# What does this VOC-domain site ask of a binder?

How does a small protein hold a surface that is mostly greasy but studded with polar groups? The target is a VOC domain-containing protein from Actinomycetota. Its site is lined with nonpolar strand residues, interrupted by acids, histidines and loops whose backbone groups can hydrogen-bond. A binder has to cover the grease without stranding the polar groups. The binder here is a 71-residue minibinder built from helices. Every structure below is a model, and every effect on binding is a computed estimate that no experiment has tested.

Target sequence: MELRYLYVGSPDVGRAVAAWLRVPGAKARWRFRHFGADVAAIDVGSAPVVLLADHRPPGSILPIYAVDDLDSSLETLEEAGWSRDVGPMGTPEGLACVVRHDDGGTIALLKVERPNAMDSAYADGANAHAVRLAAAP

Starting binder sequence: MELTKEEALELYKEAKEELPKRFFDIELYEFLDEELGEEFKELRENPYNEEFSEEFKIAFAKVFKAFVESR

Co-folded model of the target and the binder:
């Protein structure tokens, strides 16, 4: 499995974006506000993409791993003592599931079927809830 | 404020499009699973599927709105 996203709990997404844009090479891909949630994506030049969201616990980090097969990965982890916390659920890229282990913490698995769909879903020019971001200096 | 049937169906359309974009809003998914039960599983796994009963659409919209307003 490959680390694809870090989902970071950020109570003030605007300040978090500003902090990340000071990192050399970091670029904001998109930012979105809707239904009381504020979410932004930061590209640091390589995987993982950093997702900053105010609907996750402040300072939390949820690692999101791309897997080849969600069902077989879930079975393997469940035999190792992991349990499903949330999901499976559909995402723009494919099916995901959050899994948890008392000693291992919490991660998500994502079967990537449509690799560009996350950016398209959030950055679509028809998205009325997109927030324009300044370019990185 | 109570949703009319028409308002609930309109909110369903927006909330359904929003749901996959917030796939790791764990608290939202836990609340929806608890309040809507097994009927939500189909929407959760297949958020682009259009084949849901009107009764389910109204229930989903009301539960989604309740969560968003409590946050």
């Amino acid at each position: 499995m490959e680390l694809r996203y870090l989902y970071v709990g950020s109570p003030d997404v605007g300040r978090a974006v500003a902090a990340w844009l000071r990192v050399p090479g970091a670029k904001a891909r998109w930012r979105f506000r809707h239904f009381g949630a504020d979410v932004a994506a930061i590209d640091v030049g390589s995987a993982p993409v950093v997702l900053l969201a105010d609907h996750r616990p402040p300072g939390s980090i949820l690692p999101i791993y791309a897997v080849d097969d969600l069902d077989s990965s879930l079975e393997t982890l469940e035999e190792a003592g992991w349990s499903r916390d949330v999901g499976p659920m559909g995402t723009p890229e494919g099916l995901a599931c959050v899994v948890r282990h008392d000693d291992g913490g919490t991660i998500a698995l994502l079967k990537v079927e449509r690799p560009n769909a996350m950016d398209s879903a959030y950055a679509d020019g028809a998205n009325a809830h997109a927030v324009r971001l300044a370019a990185a200096p | 404020m109570e949703l009319t049937k028409e308002e609930a169906l309109e909110l369903y359309k927006e909330a359904k499009e929003e749901l996959p974009k917030r796939f790791f809003d764990i608290e939202l998914y836990e609340f929806l699973d608890e309040e809507l039960g097994e009927e939500f599983k189909e929407l959760r796994e297949n958020p682009y599927n259009e084949e849901f009963s009107e009764e389910f659409k109204i229930a989903f919209a009301k539960v989604f709105k309740a969560f968003v307003e409590s946050r």

Each trial changes the best design so far, called the parent, and is compared with it.

## E30K

What happens when the glutamate at position 30, on the binder's helix 2, becomes a lysine, reversing its charge?

The edit is expected to help, and it is carried forward. In the starting design, E30 sits close to the target's D85, acid beside acid. K30 forms a salt bridge with D85 instead and also rests against V86. Replacing repulsion with attraction is the likely reason.

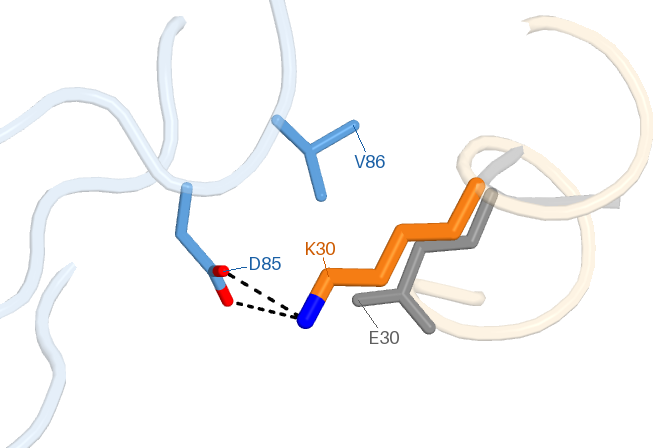
Close-up of E30K with target residues D85 and V86; the old side chain is gray, the new one orange and the target blue. Each close-up shows one of several predicted models, with close polar atoms joined by dashes; a bond that most other predictions lack is treated as absent in the text.

## R22M/Y29F

Can the binder trade arginine for methionine at position 22 on helix 1, and drop the tyrosine hydroxyl at position 29 on helix 2?

This pair is expected to hurt. R22 lies against the target's A37, whereas M22 lies against H34 and F35. F29 keeps M89 but loses V86. The whole binder also shifts in the model: F23 gains Y5 and L51, while L11 loses F35 and K21 loses its backbone hydrogen bond to Y122. With so much moving at once, the contacts don't show which edit matters more. The parent stays.

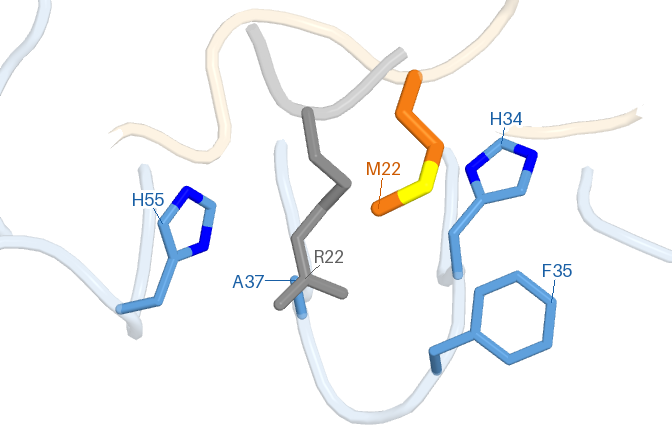
Close-up of R22M with target residues H34, F35, A37 and H55.

## K21G/K30E

What if position 21, on helix 1, loses its side chain altogether while position 30 returns to glutamate?

Together these edits are expected to hurt badly. In the parent, K21 touches A121 and Y122 and K30 pairs with D85. The model can't place the variant reliably, so there are no new contacts to compare. Returning to E30 would restore the clash of like charges with D85. Glycine also loosens helices, so it may add to the harm, but this trial can't divide the blame. Neither edit is kept.

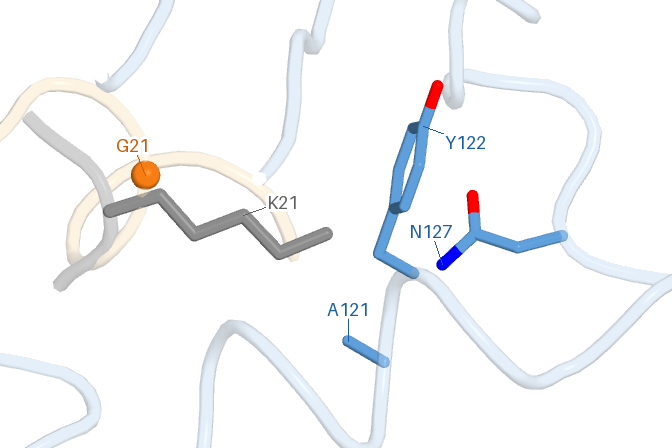
Close-up of K21G with target residues A121, Y122 and N127.

## D25E/Y29F/E45I

How does the parent respond to a longer acid at loop position 25, phenylalanine at 29, and isoleucine in place of glutamate at 45 on helix 3?

The prediction is a large loss. Yet E25 still meets the target's H55, and F29 still covers V86 and M89. I45 gives up E45's firm contact with P88 for faint touches on P88, M89, G90 and L95. Elsewhere, K21 lets go of Y122 and F23 loses M118. These changes don't fully explain so large a drop, and no single edit can be blamed. The parent is unchanged.

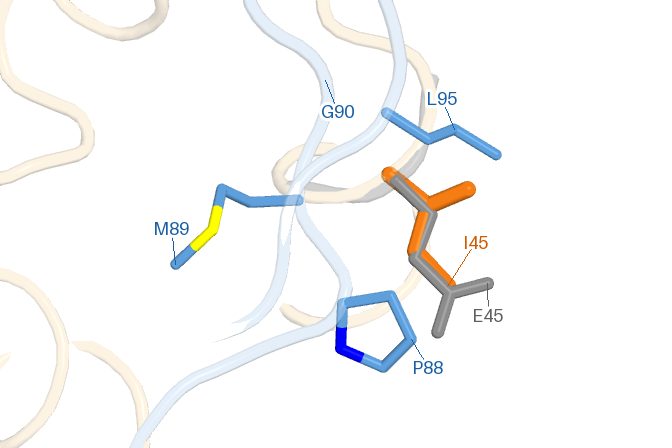
Close-up of E45I with target residues P88, M89, G90 and L95.

## F24I

Would a smaller, branched side chain serve as well as phenylalanine at loop position 24?

Made alone, this edit is expected to hurt. F24 covers the target's Y7, L51, L62 and I64. I24 keeps Y7 and I64 and adds A96, but loses the two leucines. D25 gains a hydrogen bond to H55, while K21 loses Y122 and F23 loses M118. A smaller side chain probably leaves more of this greasy patch uncovered. F24 remains in the parent.

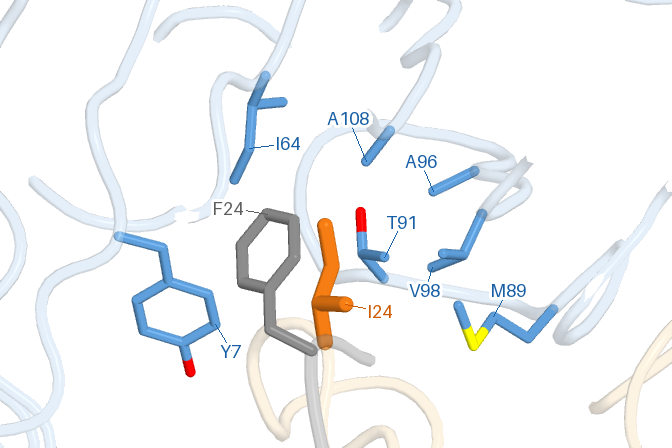
Close-up of F24I with target residues Y7, I64, M89, T91, A96, V98 and A108.

## E18P

What does proline do in place of glutamate at position 18, within helix 1?

It is expected to hurt. E18 hydrogen-bonds to the target's H34 and lies against H34 and F35. P18 keeps only the contact with H34, and F23 loses M118. Proline has no acid group to offer the histidine and fits poorly inside a helix, so either could be the cause. The parent keeps E18.

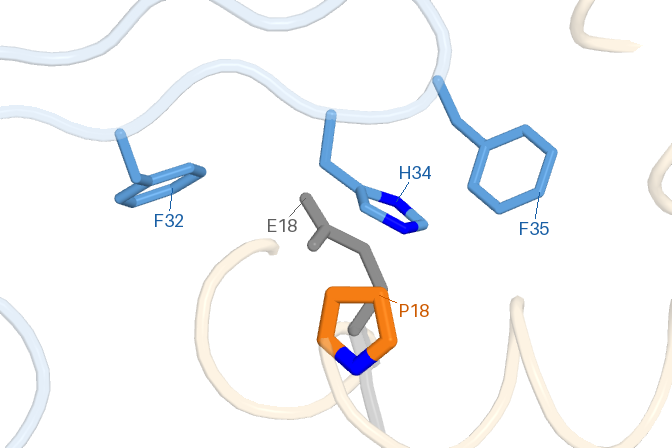
Close-up of E18P with target residues F32, H34 and F35.

## E18K/D25E

What if the charge at position 18 is reversed while the acid at position 25 is lengthened?

This combination is predicted to be much worse than the parent. K18 still touches H34 and reaches H129, but the hydrogen bond to H34 and the contact with F35 are gone. E25 keeps H55, and its backbone gains a hydrogen bond to Y7. K21 loses Y122, and R44 loses P88. Losing the acid beside H34 is a plausible cause, though D25E may contribute. Neither edit is kept.

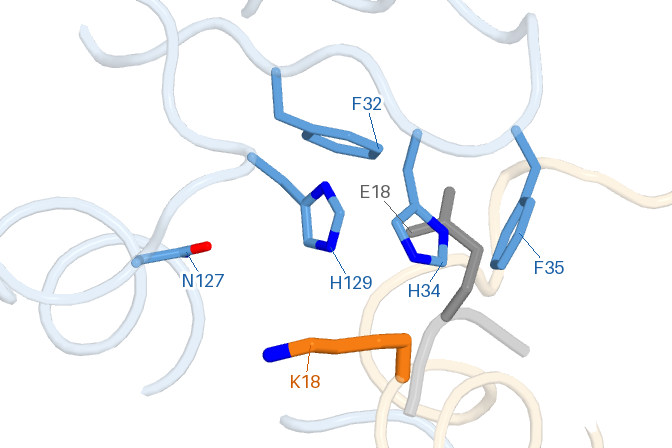
Close-up of E18K with target residues F32, H34, F35, N127 and H129.

## K21F/F24I

Can isoleucine at 24 work if position 21 changes from lysine to phenylalanine at the same time?

The pair is expected to help, and both edits are carried forward. K21 touches A121 and Y122, with a backbone hydrogen bond to Y122. F21 leaves Y122 and settles against P92, M118 and A121. I24 touches Y7, H55, R56 and L62. Since F24I alone is predicted to hurt this same parent, F21 appears to supply the gain, probably by putting a large nonpolar ring on a nonpolar patch.

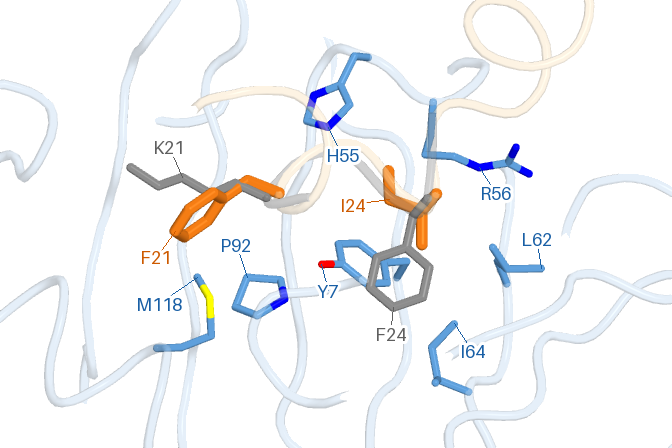
Close-up of K21F/F24I with target residues Y7, H55, R56, L62, I64, P92 and M118.

## P20M/K65L/F67Y

What follows from a long, flexible methionine at position 20 on helix 1, alongside leucine at 65 and tyrosine at 67 on helix 4?

The set is expected to help, and all three edits join the parent. P20 meets only the target's T91, while M20 spans G90, T91 and P92. Positions 65 and 67 have no steady target contact before or after. F21 adds F32, and the backbones of R22 and F23 gain hydrogen bonds to H55 and Y7. I24 loses Y7 and L62, however. M20's longer reach is the most visible reason, but the trial doesn't isolate it.

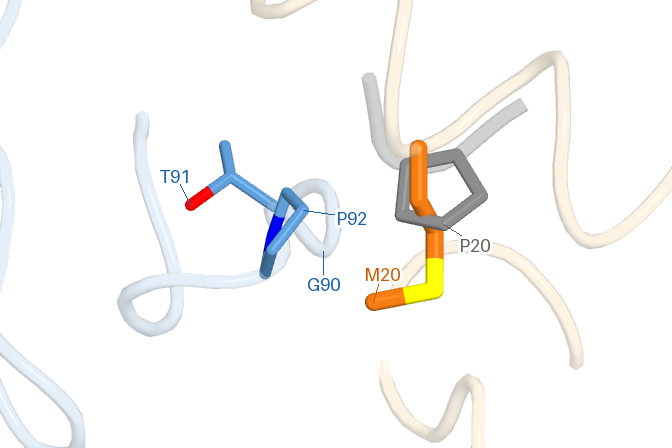
Close-up of P20M with target residues G90, T91 and P92.

## R44F/E45L

Could two nonpolar side chains replace the charged neighbors R44 and E45 on helix 3?

They are expected to hurt badly. The R44 side chain hydrogen-bonds to the backbone of G87 and P88 and lies against G87 and M89. F44 keeps M89 and the backbone pairing with G90, but its side chain can't make hydrogen bonds. L45 swaps P88 for L95. The loss of R44's polar contacts is a likely factor, though the edits come together. The parent stands.

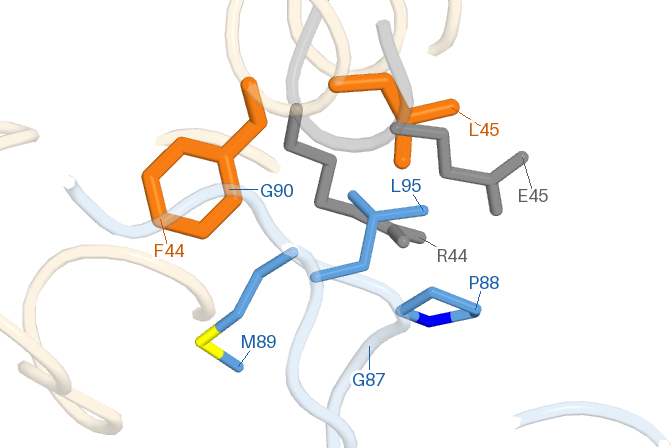
Close-up of R44F/E45L with target residues G87, P88, M89, G90 and L95.

## K30A/D33E/E45K

What if lysine 30 shrinks to alanine, D33 on the same helix lengthens to glutamate, and E45 switches charge?

A large loss is predicted. K30's salt bridge with D85 and its contact with V86 vanish, and A30 has no steady target contact. D33 only grazes V86, and E33 loses even that. K45 still rests on P88, as E45 does. The missing salt bridge is the clearest candidate, in keeping with the E30K trial, but the other edits may matter too. None is adopted.

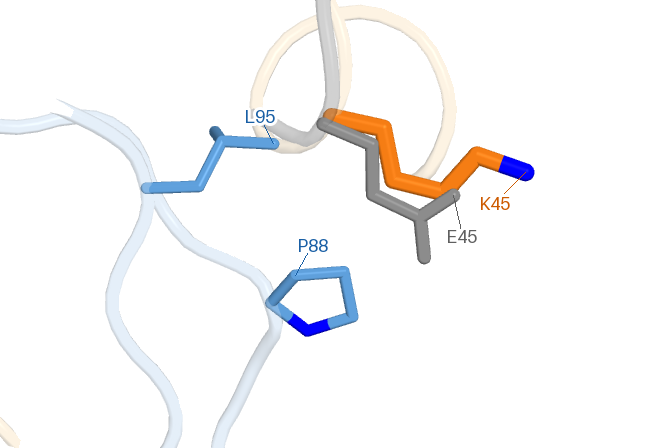
Close-up of E45K with target residues P88 and L95.

## M20E/R44T/V68W

How does the site take an acid at 20, a short polar threonine at 44, and a bulky tryptophan at 68 on helix 4?

This set is expected to hurt badly. E20 touches the same G90, T91 and P92 as M20. T44 keeps a side-chain hydrogen bond to the backbone of P88 but loses the one to G87, the contacts with G87 and M89, and the backbone pairing with G90. W68 stays on F35 and adds a hydrogen bond to its backbone. Threonine's short reach may explain part of the loss, but the three effects can't be separated. The parent remains.

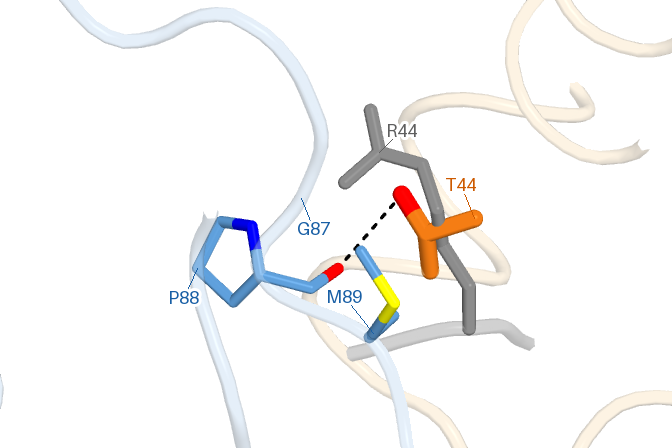
Close-up of R44T with target residues G87, P88 and M89.

## D25P/E45R

What happens with a rigid proline at loop position 25 and an arginine at 45?

The prediction is again a large loss. In the parent, D25 touches H55 and E45 touches P88. The variant can't be placed with confidence, so its contacts offer no explanation, and the two edits can't be told apart. Neither is kept.

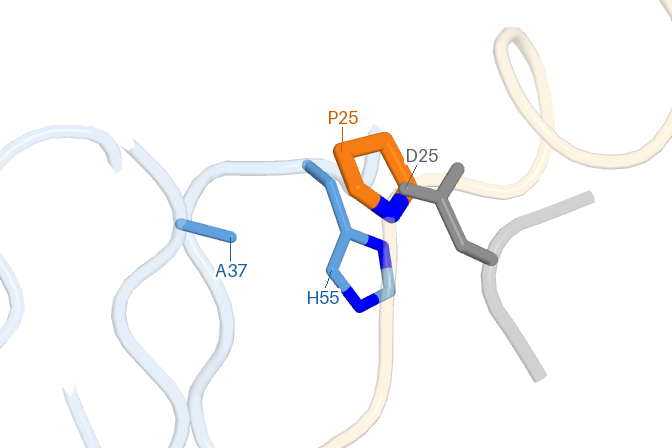
D25P laid onto the parent's pose, with target residues A37 and H55.

## R22F

Is an aromatic ring a good substitute for arginine at position 22?

Alone, this edit is expected to hurt badly. The R22 side chain hydrogen-bonds to the backbone of F35 and lies against A37, while R22's own backbone bonds to Y7 and H55. F22 turns to F32 and H34, and all of those hydrogen bonds go. Phenylalanine's side chain can't replace arginine's polar contact, which probably accounts for part of the loss. R22 stays.

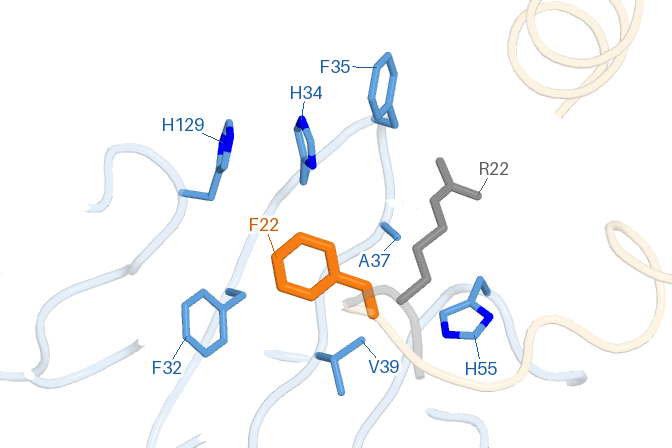
Close-up of R22F with target residues F32, H34, F35, A37, V39, H55 and H129.

## Y29W

Does position 29 have room for the larger ring system of tryptophan?

The edit is expected to hurt badly. W29 still covers V86 and M89 but loses Y29's side-chain hydrogen bond to the backbone of G90. Nearby, R44 loses its contacts with G87 and I24 loses M89. The extra bulk may be disturbing these neighbors. Y29 is retained.

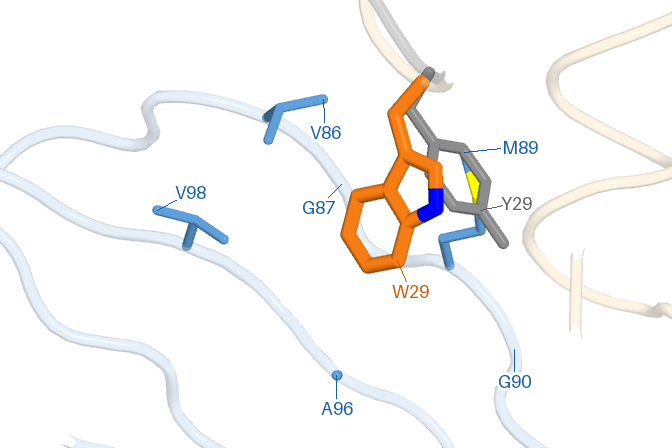
Close-up of Y29W with target residues V86, G87, M89, G90, A96 and V98.

## E18D/Y29F

What if position 18 keeps its acid but shortens it, while position 29 keeps its ring but loses its hydroxyl?

This pair is expected neither to help nor to hurt noticeably. D18 preserves the hydrogen bond to H34 and the contacts with H34 and F35. F29 holds M89 but gives up V86 and the hydrogen bond to G90's backbone. Keeping the acid beside H34 fits the steady result. The parent is not replaced.

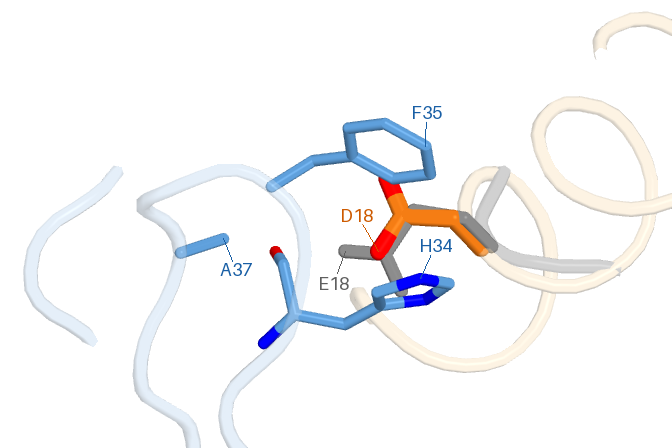
Close-up of E18D with target residues H34, F35 and A37.

## Which design comes out ahead?

The best design carries E30K, K21F, F24I, P20M, K65L and F67Y. It is predicted to be far better than the starting binder, with a confidently modeled interface.

Final binder sequence: MELTKEEALELYKEAKEELMFRFIDIELYKFLDEELGEEFKELRENPYNEEFSEEFKIAFAKVFLAYVESR

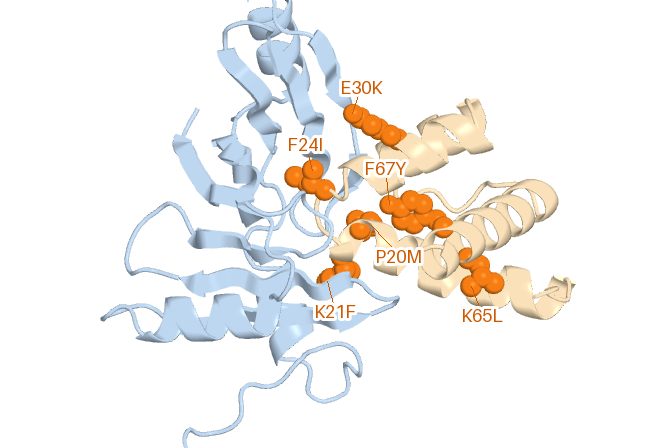
The whole final complex, with the target pale blue, the binder pale orange, and side chains that differ from the start as orange spheres.

## What does this target want from a binder?

Where does charge matter? The predictions favor lysine at binder position 30, opposite the target's D85, and an acid at 18, beside H34. Aspartate appears to serve there as well as glutamate, whereas proline and, in combination, lysine do not.

Where does grease pay? A large aromatic at 21 suits the patch around P92, M118 and A121. Position 24 also faces nonpolar residues. Phenylalanine is favored over isoleucine when 21 is lysine, but it is untested beside F21. Methionine at 20 looks useful, though its gain arrived with two other edits.

Which side chains are hard to replace? Arginine at 22 is favored over phenylalanine, and over methionine in a paired trial. Arginine at 44 reaches the backbone of G87 and P88, and its replacements fare badly, though only in combinations. Position 29 seems to accept tyrosine or phenylalanine, but not tryptophan.

What remains unsettled? Every change at 25 or 45 sits in a losing combination, so keeping D25 and E45 is the cautious choice rather than a proven need. Overall, the predictions favor matching charge to charge, covering nonpolar patches with side chains that fit, and keeping the arginines that reach the target's backbone.